# Reshaping a nanobody against a DUF968 protein

The target is a protein containing DUF968, a domain of unknown function. Its site combines helical surfaces with nearby loops, and the binder is a 119-residue nanobody, numbered sequentially along its chain.

Target: MHLTNLAKKPPVGFKTGKPKKNKKYLDKIRQMPCCVCQRFGENQQSPTTAHHPIHERFGTEKVADEKAIPLCEGHHQGLWDQSKIAIHKEPKLWQETYGADYSYS

Starting nanobody: QVQLQESGGGLVQAGGSLRLSCAASGIEFSINVIAWYRQTPGKQRERIAIITSSGNTHYVDSVKGRFTISRDDAKNTMYLQMNSLIPEDTAVYYCNLYSFEGGELYMFWGRGTQVTVSS

The two are predicted to dock like this:
Amino acid sequence: MHLTNLAKKPPVGFKTGKPKKNKKYLDKIRQMPCCVCQRFGENQQSPTTAHHPIHERFGTEKVADEKAIPLCEGHHQGLWDQSKIAIHKEPKLWQETYGADYSYS
Amino acid sequence: QVQLQESGGGLVQAGGSLRLSCAASGIEFSINVIAWYRQTPGKQRERIAIITSSGNTHYVDSVKGRFTISRDDAKNTMYLQMNSLIPEDTAVYYCNLYSFEGGELYMFWGRGTQVTVSS
Repeated sequence: MHLTNLAKKPPVGFKTGKPKKNKKYLDKIRQMPCCVCQRFGENQQSPTTAHHPIHERFGTEKVADEKAIPLCEGHHQGLWDQSKIAIHKEPKLWQETYGADYSYS
Repeated sequence: QVQLQESGGGLVQAGGSLRLSCAASGIEFSINVIAWYRQTPGKQRERIAIITSSGNTHYVDSVKGRFTISRDDAKNTMYLQMNSLIPEDTAVYYCNLYSFEGGELYMFWGRGTQVTVSS
């Protein structure tokens, strides 16, 4: 057994295939109007956040920043803006009401 | 051809009640999401209430506890019961019906009905 082959391989815990962060893209998303508020005529009542789509995800792979969509906090987490259907609180109701989140990309 | 017809609008004193109706023809009501919007002059339409095909409802804060949306799929009709009306509720009210068929959004609008709440 050649120890040099095993010693030169990266540890299993280091992934080189993780999506690269794109802060500039996410900052652009945060400056946009909420896409759900715009499409369905709701008054936006919280700042826009970047939401990484969840309705198509299988397993634990992270969604690339370039797939993020602009959702106000109320349509996203709904932690302080409780005036909207929040996708992370009610993902099925959100999808039934607004369609799949990835259709906004 | 899909048609939506609102009715039940009119003039009412503050504190009063109205019941709006929206009748649909040319479309199967039961598979659609149904909403009420309202619009005041110079402003964009605001969605104030929804009821989904599964019967789940959501309201904007300004009407919660005062307005109730309901649907009667057998009659192809939906309703908005409006209680404890205030002058700020004065608007044209539109019914809206939509569905996601094959991933496509299909959306239809009524012509609107005026609601005027006097103080």

The target's helices present R39, F40, L93, E96, T97 and Y98, while its loops add E42, N43, I85 and G99. Every structure and binding verdict here comes from computation, not experiment. Each variant is built on and compared with the template, the best design so far.

## I50V, T52L, N56D and M107V

In the binder's CDR2 loop, I50 rests on target T97, T52 hydrogen-bonds to target E96, and N56 touches target L93. In CDR3, M107 lies against target F40. With these swaps, the binder is predicted to bind far less readily. No reliable pose emerges, though leucine cannot supply T52's hydrogen bond and D56 may repel the target's glutamate.

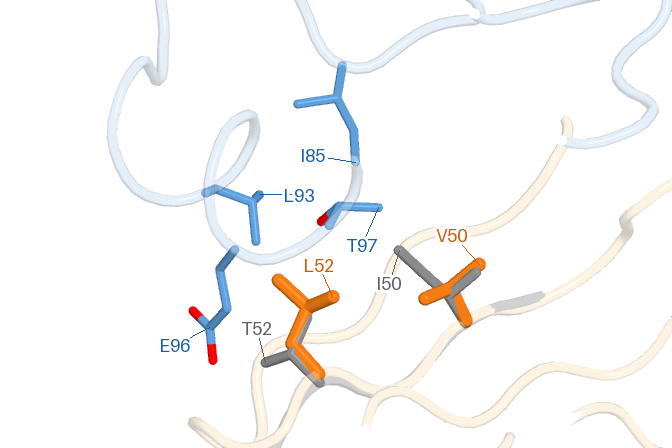
T52L and I50V overlaid on the template's pose near target E96 and T97, with old side chains gray, new ones orange and the target blue. Each close-up shows one of several predicted models, with close polar atoms joined by dashes; the text follows the consensus of the predictions, so the two can differ.

## S53D, N56T, Y98F and L105P

Binder S53 has no steady partner, N56 meets target L93, Y98 contacts target F40 and T97, and L105 leans on target R39. The modelled complex seems much looser, with no dependable pose. Losing the tyrosine hydroxyl or constraining CDR3 with proline could each contribute.

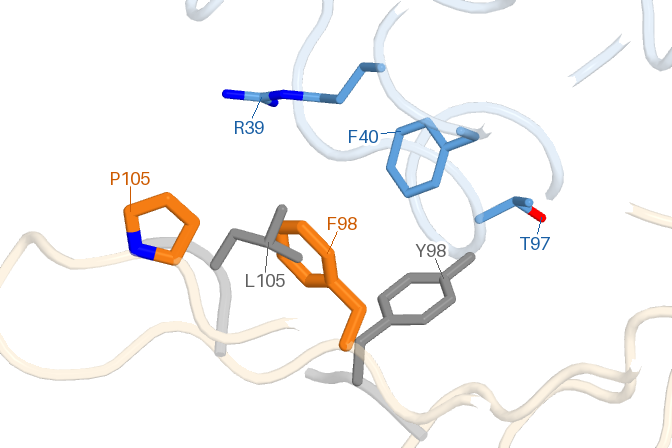
Y98F and L105P overlaid on the template's pose beside target R39, F40 and T97.

## I50S, S53K, N56F and H58L

These CDR2 swaps replace the free S53 and the residues touching target T97 (I50), L93 (N56) and I85 (H58). Predicted binding comes out about level with the template, which stays. F56 and L58 cover the target's greasy I85/L93 patch, and K53 grazes target E96. S50 lets go of target T97, but binder V33 steps in, perhaps compensating.

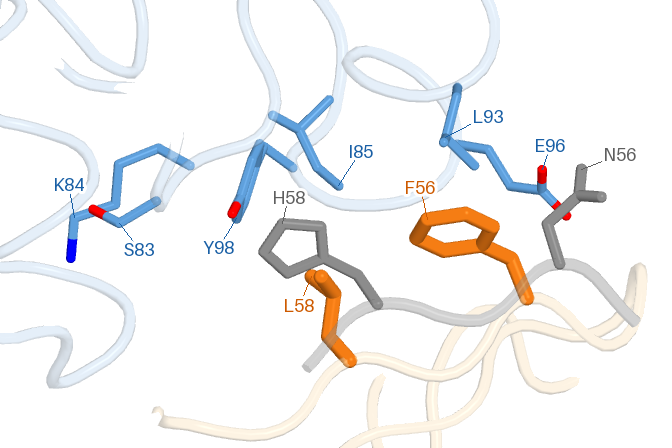
H58L and N56F beside target I85 and L93.

## G103N and M107S

In CDR3, G103 has no steady contact and M107 touches target F40. The predicted effect on binding is favorable, and this becomes the template. N103 now reaches target S103, while binder S107 gives up its contact. The added reach may outweigh that loss, but neither swap is tested alone.

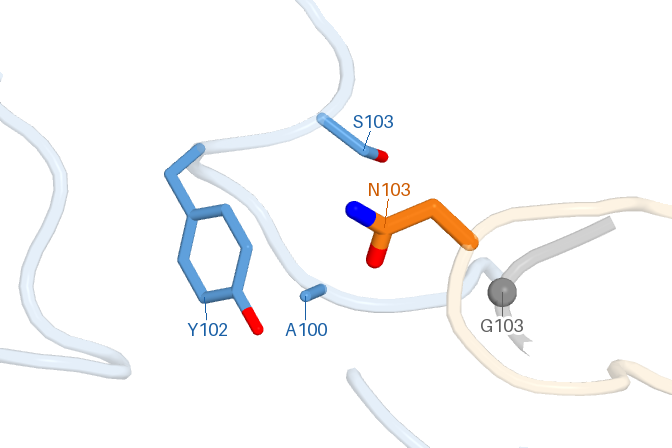
G103N near target A100, Y102 and S103.

## Y98H and F100L

Binder Y98 sits on target F40 and hydrogen-bonds to the backbone of target T97, while F100 covers target Y98 and G99. With both swaps applied, binding is expected to go down. H98 keeps the tyrosine's contacts, but L100 only skims the surface, and binder Y37, R47 and I50 lose contacts. The cost may lie in that wider shift.

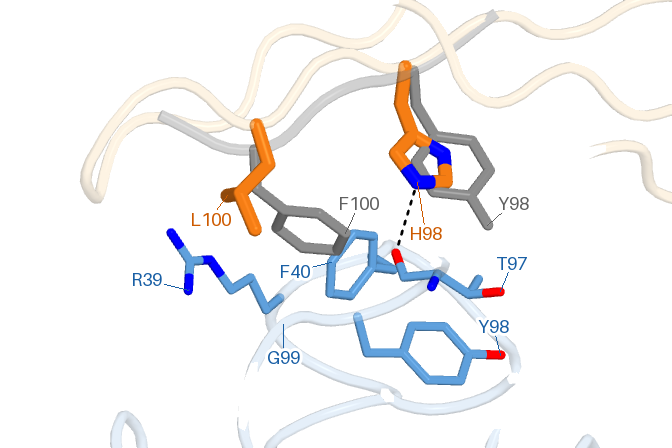
F100L and Y98H near target F40, T97 and Y98, with the old binder overlaid on the new pose.

## T52F, S54Y, H58K and F100Y

Binder T52 and S54 hydrogen-bond to target E96, H58 meets the target's S83–I85 loop, and F100 covers target Y98 and G99. Compared with the template, the variant gives much looser predicted binding and no trustworthy pose. Large rings plausibly fit poorly where small hydroxyl groups held the glutamate.

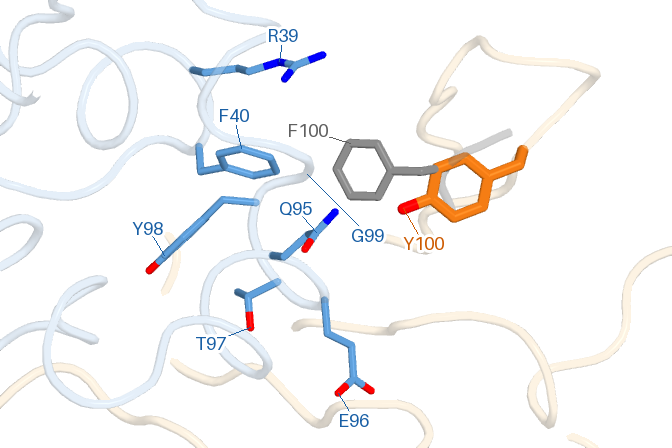
F100Y overlaid on the template's pose near target Y98 and G99.

## I31T, I34L, N56R and Y98H

CDR1's I31 and I34 have no steady partners, N56 touches target L93, and binder Y98 contacts target F40 and T97. The binder is now predicted to bind more readily, and all four swaps carry forward.

R56 lies along target K92 and L93 and forms a salt bridge with target E96, despite the lysine's like charge. H98 preserves the old contacts, while in the framework Q44 gains target N43 and Y37 leaves target F40. The salt bridge is a likely, though unisolated, contributor.

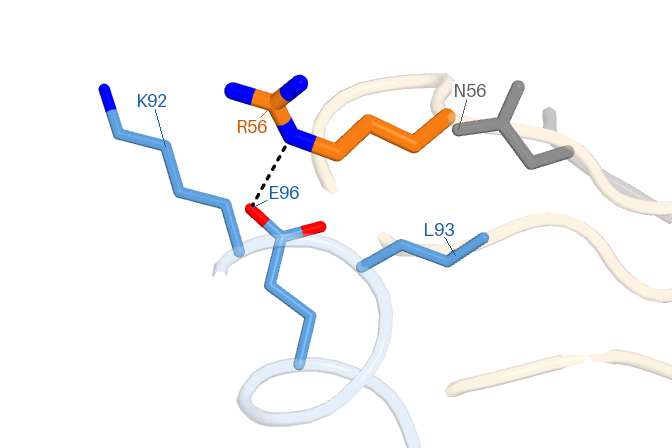
N56R among target K92, L93 and E96.

## S54N, H58W, H98Y and F100Y

Binder S54 bonds to target E96, H58 covers target I85 and L93, H98 holds target F40 and T97, and F100 covers target Y98 and G99. The modelled complex seems far more loosely bound. N54 keeps a hydrogen bond and W58 touches more of the target, but the restored tyrosine misses target T97's backbone and Y100 merely brushes target R39. CDR3's weaker hold may outweigh the tryptophan's spread.

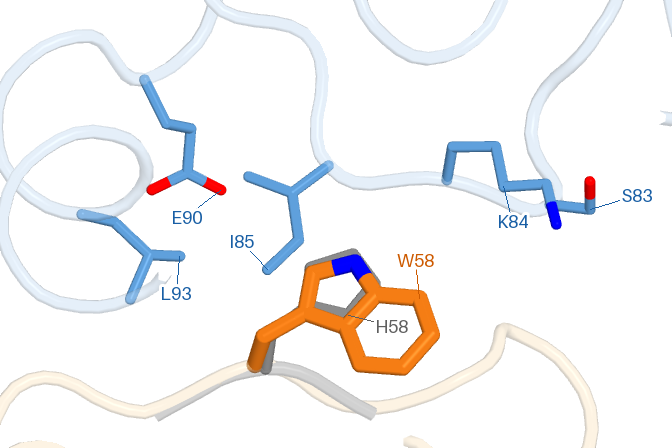
H58W against target S83, K84, I85 and L93.

## R56D, F100G, E104I and L105W

Binder R56 pairs with target E96, F100 covers target Y98 and G99, and E104 and L105 touch target R39, the former only faintly. Predicted binding falls far below the template's, without a credible pose. Aspartate would turn attraction into repulsion, and glycine removes a packing side chain.

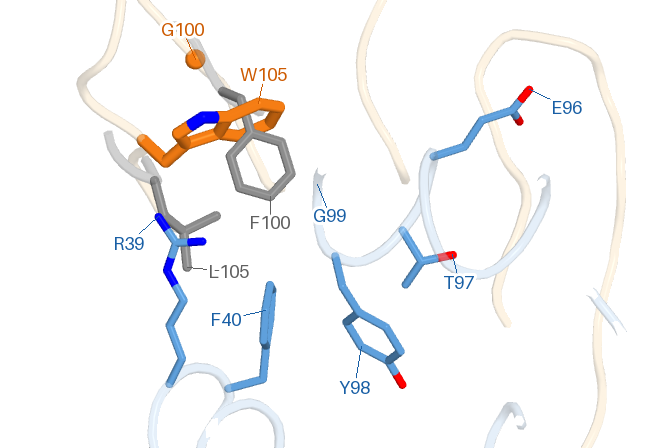
L105W and F100G overlaid on the template's pose near target R39, F40 and Y98.

## V33N and N103S

CDR1's V33 grazes target E96 and T97, while N103's backbone hydrogen-bonds to target R39. The predicted effect is strongly detrimental. S103 in the binder keeps that bond and N33 adds one to target E96's backbone, but H98 loses its bond to target T97 and F100 leaves target G99. A polar residue at 33 may unsettle the neighboring CDR3.

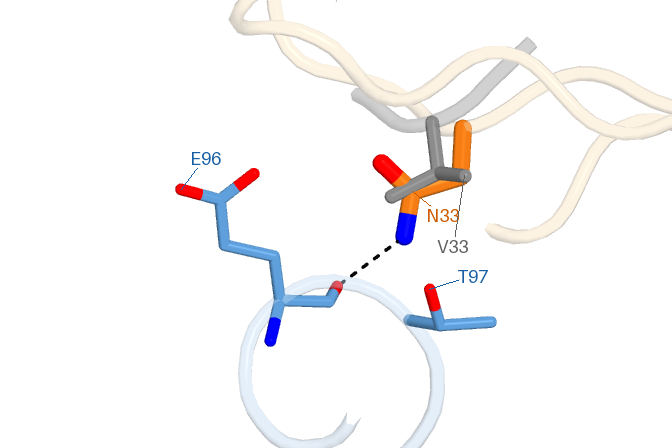
V33N beside target E96 and T97.

## R56E, T57V, F100H and N103L

Binder R56 bridges to target E96, T57 skims target L93, F100 lies on target Y98 and G99, and N103 bonds to target R39. With these swaps, binding is expected to drop sharply. The pose is uncertain, but another acid facing the target's glutamate is a reasonable suspect.

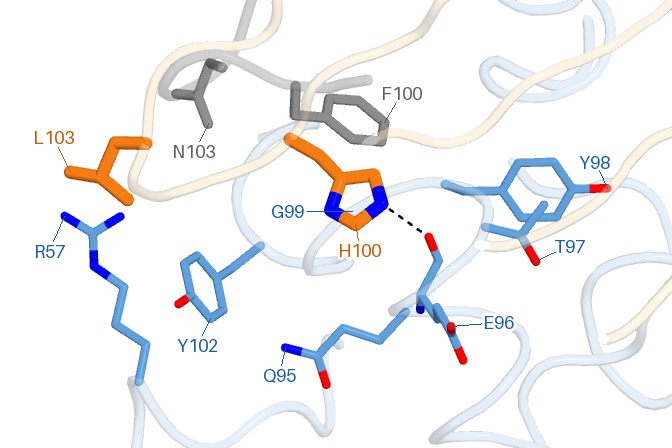
F100H and N103L with target T97, Y98, G99 and Y102.

## I50D, S54I, R56L and F100Y

Binder I50 touches target T97, S54 and R56 engage target E96, and F100 covers target Y98 and G99. This set produces far looser predicted binding and no settled pose. Stripping polar partners from the glutamate while adding an acid nearby is probably costly.

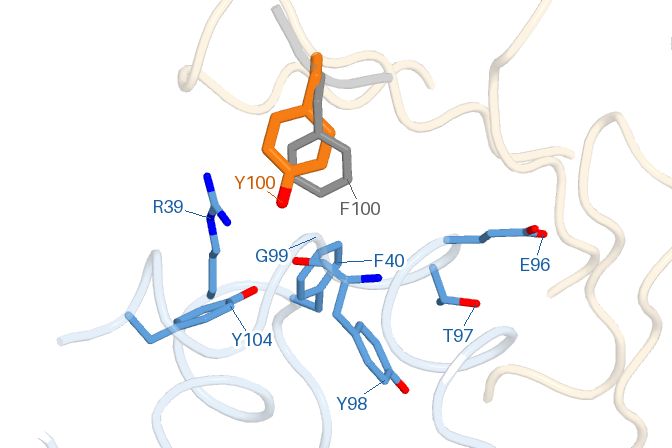
F100Y overlaid on the template's pose beside target T97, Y98 and G99.

## N32F, F100L, E101V and N103D

Binder N32 and E101 lack steady contacts, F100 covers target Y98 and G99, and N103 bonds to target R39. The variant is predicted to bind about as before, so the template stays. L100 nestles against target F40 and Y98, apparently an adequate substitute here. D103 retains the backbone bond, and F32 and V101 find no partners.

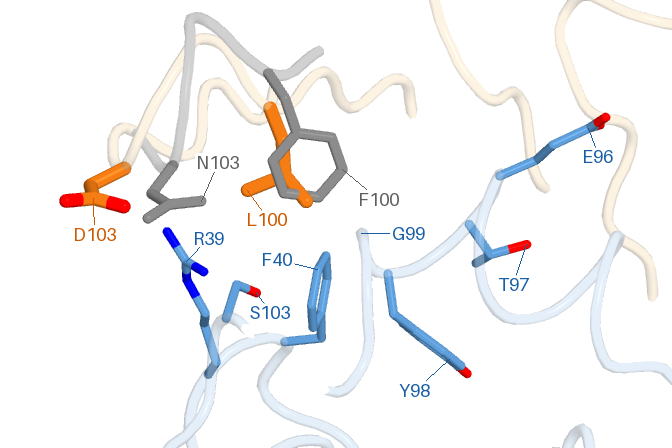
F100L and N103D near target R39, F40 and Y98.

## V33L, T52L, F100I and N103V

Binder V33 grazes target E96 and T97, T52 bonds to that glutamate, F100 covers target Y98 and G99, and N103 bonds to target R39. The modelled complex seems much looser and has no reliable pose. T52's hydroxyl is gone again, though any of these swaps could contribute.

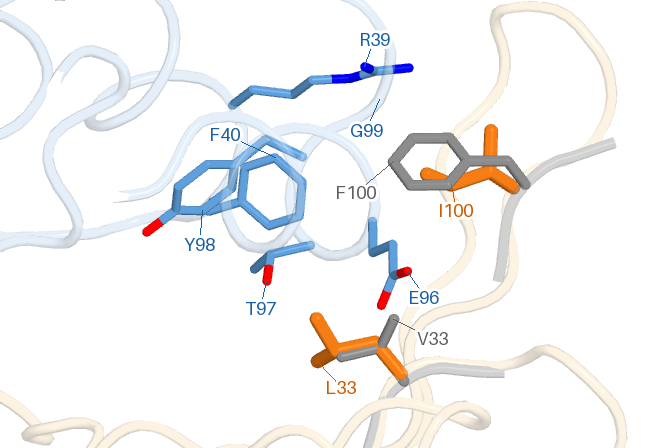
F100I and V33L overlaid on the template's pose near target E96, T97 and Y98.

## V33N and F100Y

Binder V33 lightly touches target E96 and T97, and F100 rests on target Y98 and G99. Predicted binding lands far below the template's. Without a dependable pose, contacts cannot explain why, but both swaps add polar groups to nonpolar positions.

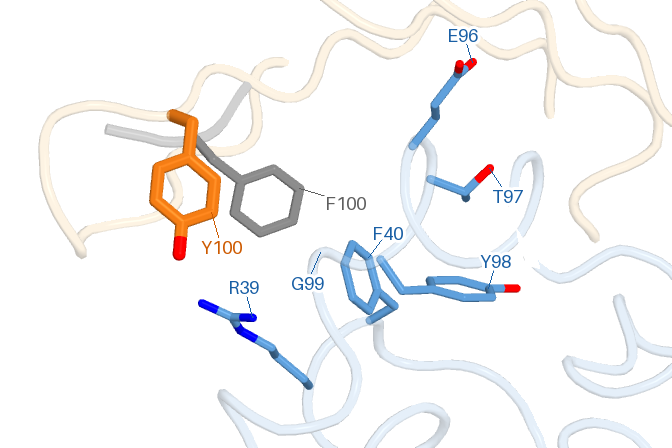
F100Y overlaid on the template's pose near target F40, Y98 and G99.

## I50F, T52I, R56K and F100Y

Binder I50 meets target T97, T52 and R56 hold target E96, and F100 covers target Y98 and G99. The predicted effect is severely detrimental, with no convincing pose. Lysine keeps the positive charge, but the accompanying swaps prevent a fair comparison with arginine.

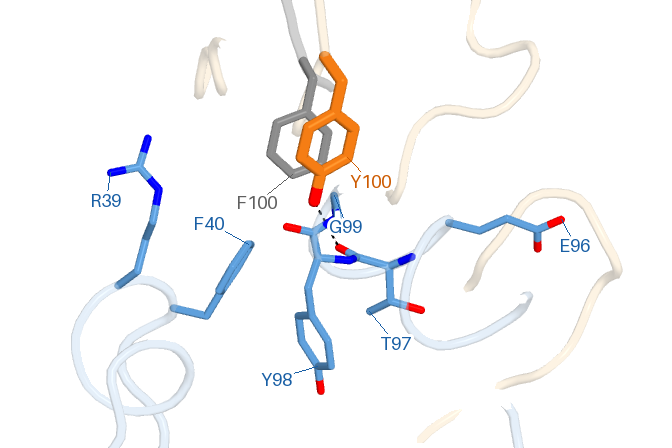
F100Y with target F40, T97, Y98 and G99.

## F29I, S53P, F100L and S107M

Binder F29, S53 and S107 have no steady partners, while F100 covers target Y98 and G99. With these swaps, binding is expected to go up, making this the template.

L100 fits against target F40 and Y98, and the restored M107 rejoins target F40. Beside P53, S54 gains a backbone hydrogen bond to target E96, while I29 stays out of contact. F100L has now accompanied a loss, a tie and a gain, so its value probably depends on its neighbors.

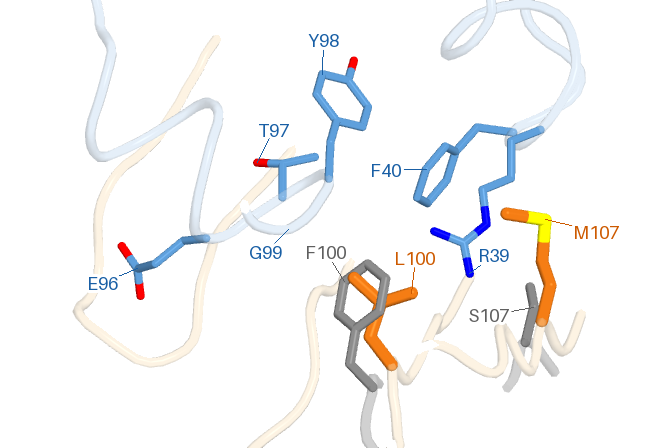
F100L and S107M beside target F40 and Y98.

## S54I, H98G, N103E and L105S

Binder S54 bonds to target E96, H98 holds target F40 and T97, and N103 and L105 contact target R39. Against the template, the variant gives far looser predicted binding and no firm pose. It probably sacrifices both hydrogen bonding and nonpolar cover.

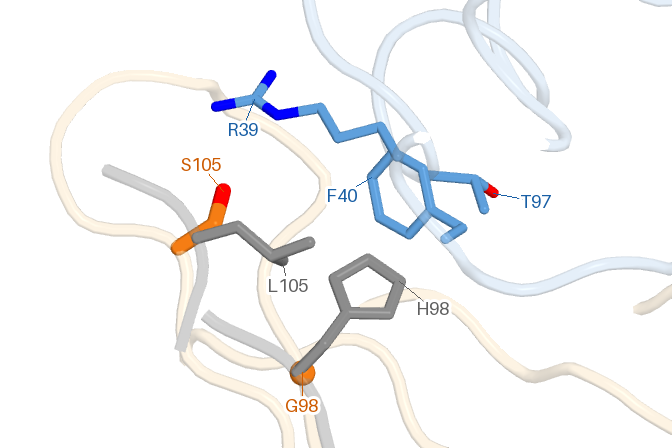
H98G and L105S overlaid on the template's pose near target R39, F40 and T97.

## What this target wants

The best design carries F29I, I31T, I34L, S53P, N56R, Y98H, F100L and G103N. It has a confidently modelled interface and is predicted to bind far better than the starting nanobody.

Final nanobody: QVQLQESGGGLVQAGGSLRLSCAASGIEISTNVLAWYRQTPGKQRERIAIITPSGRTHYVDSVKGRFTISRDDAKNTMYLQMNSLIPEDTAVYYCNLHSLEGNELYMFWGRGTQVTVSS

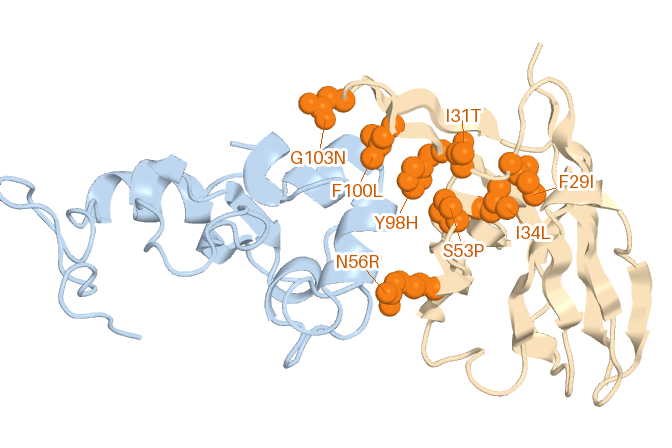
The final complex, with the target pale blue, the binder pale orange and changed side chains as orange spheres.

The predictions favor surrounding target E96 with small hydroxyl side chains at binder 52 and 54 and arginine at 56. Around target F40 and Y98, they favor nonpolar packing from binder L100, L105 and M107, with H98 bonding to the backbone of target T97. Binder V33 rests on target T97, H58 covers target I85 and L93, and N103's backbone reaches target R39. In the framework, R47 pairs with target E42 and Q44 with target N43.

The predictions disfavor greasy replacements at binder 52, bulkier residues at 54, acids at 56, asparagine at 33 and tyrosine at 100. All were tried alongside other swaps, so these are recurring patterns rather than isolated effects.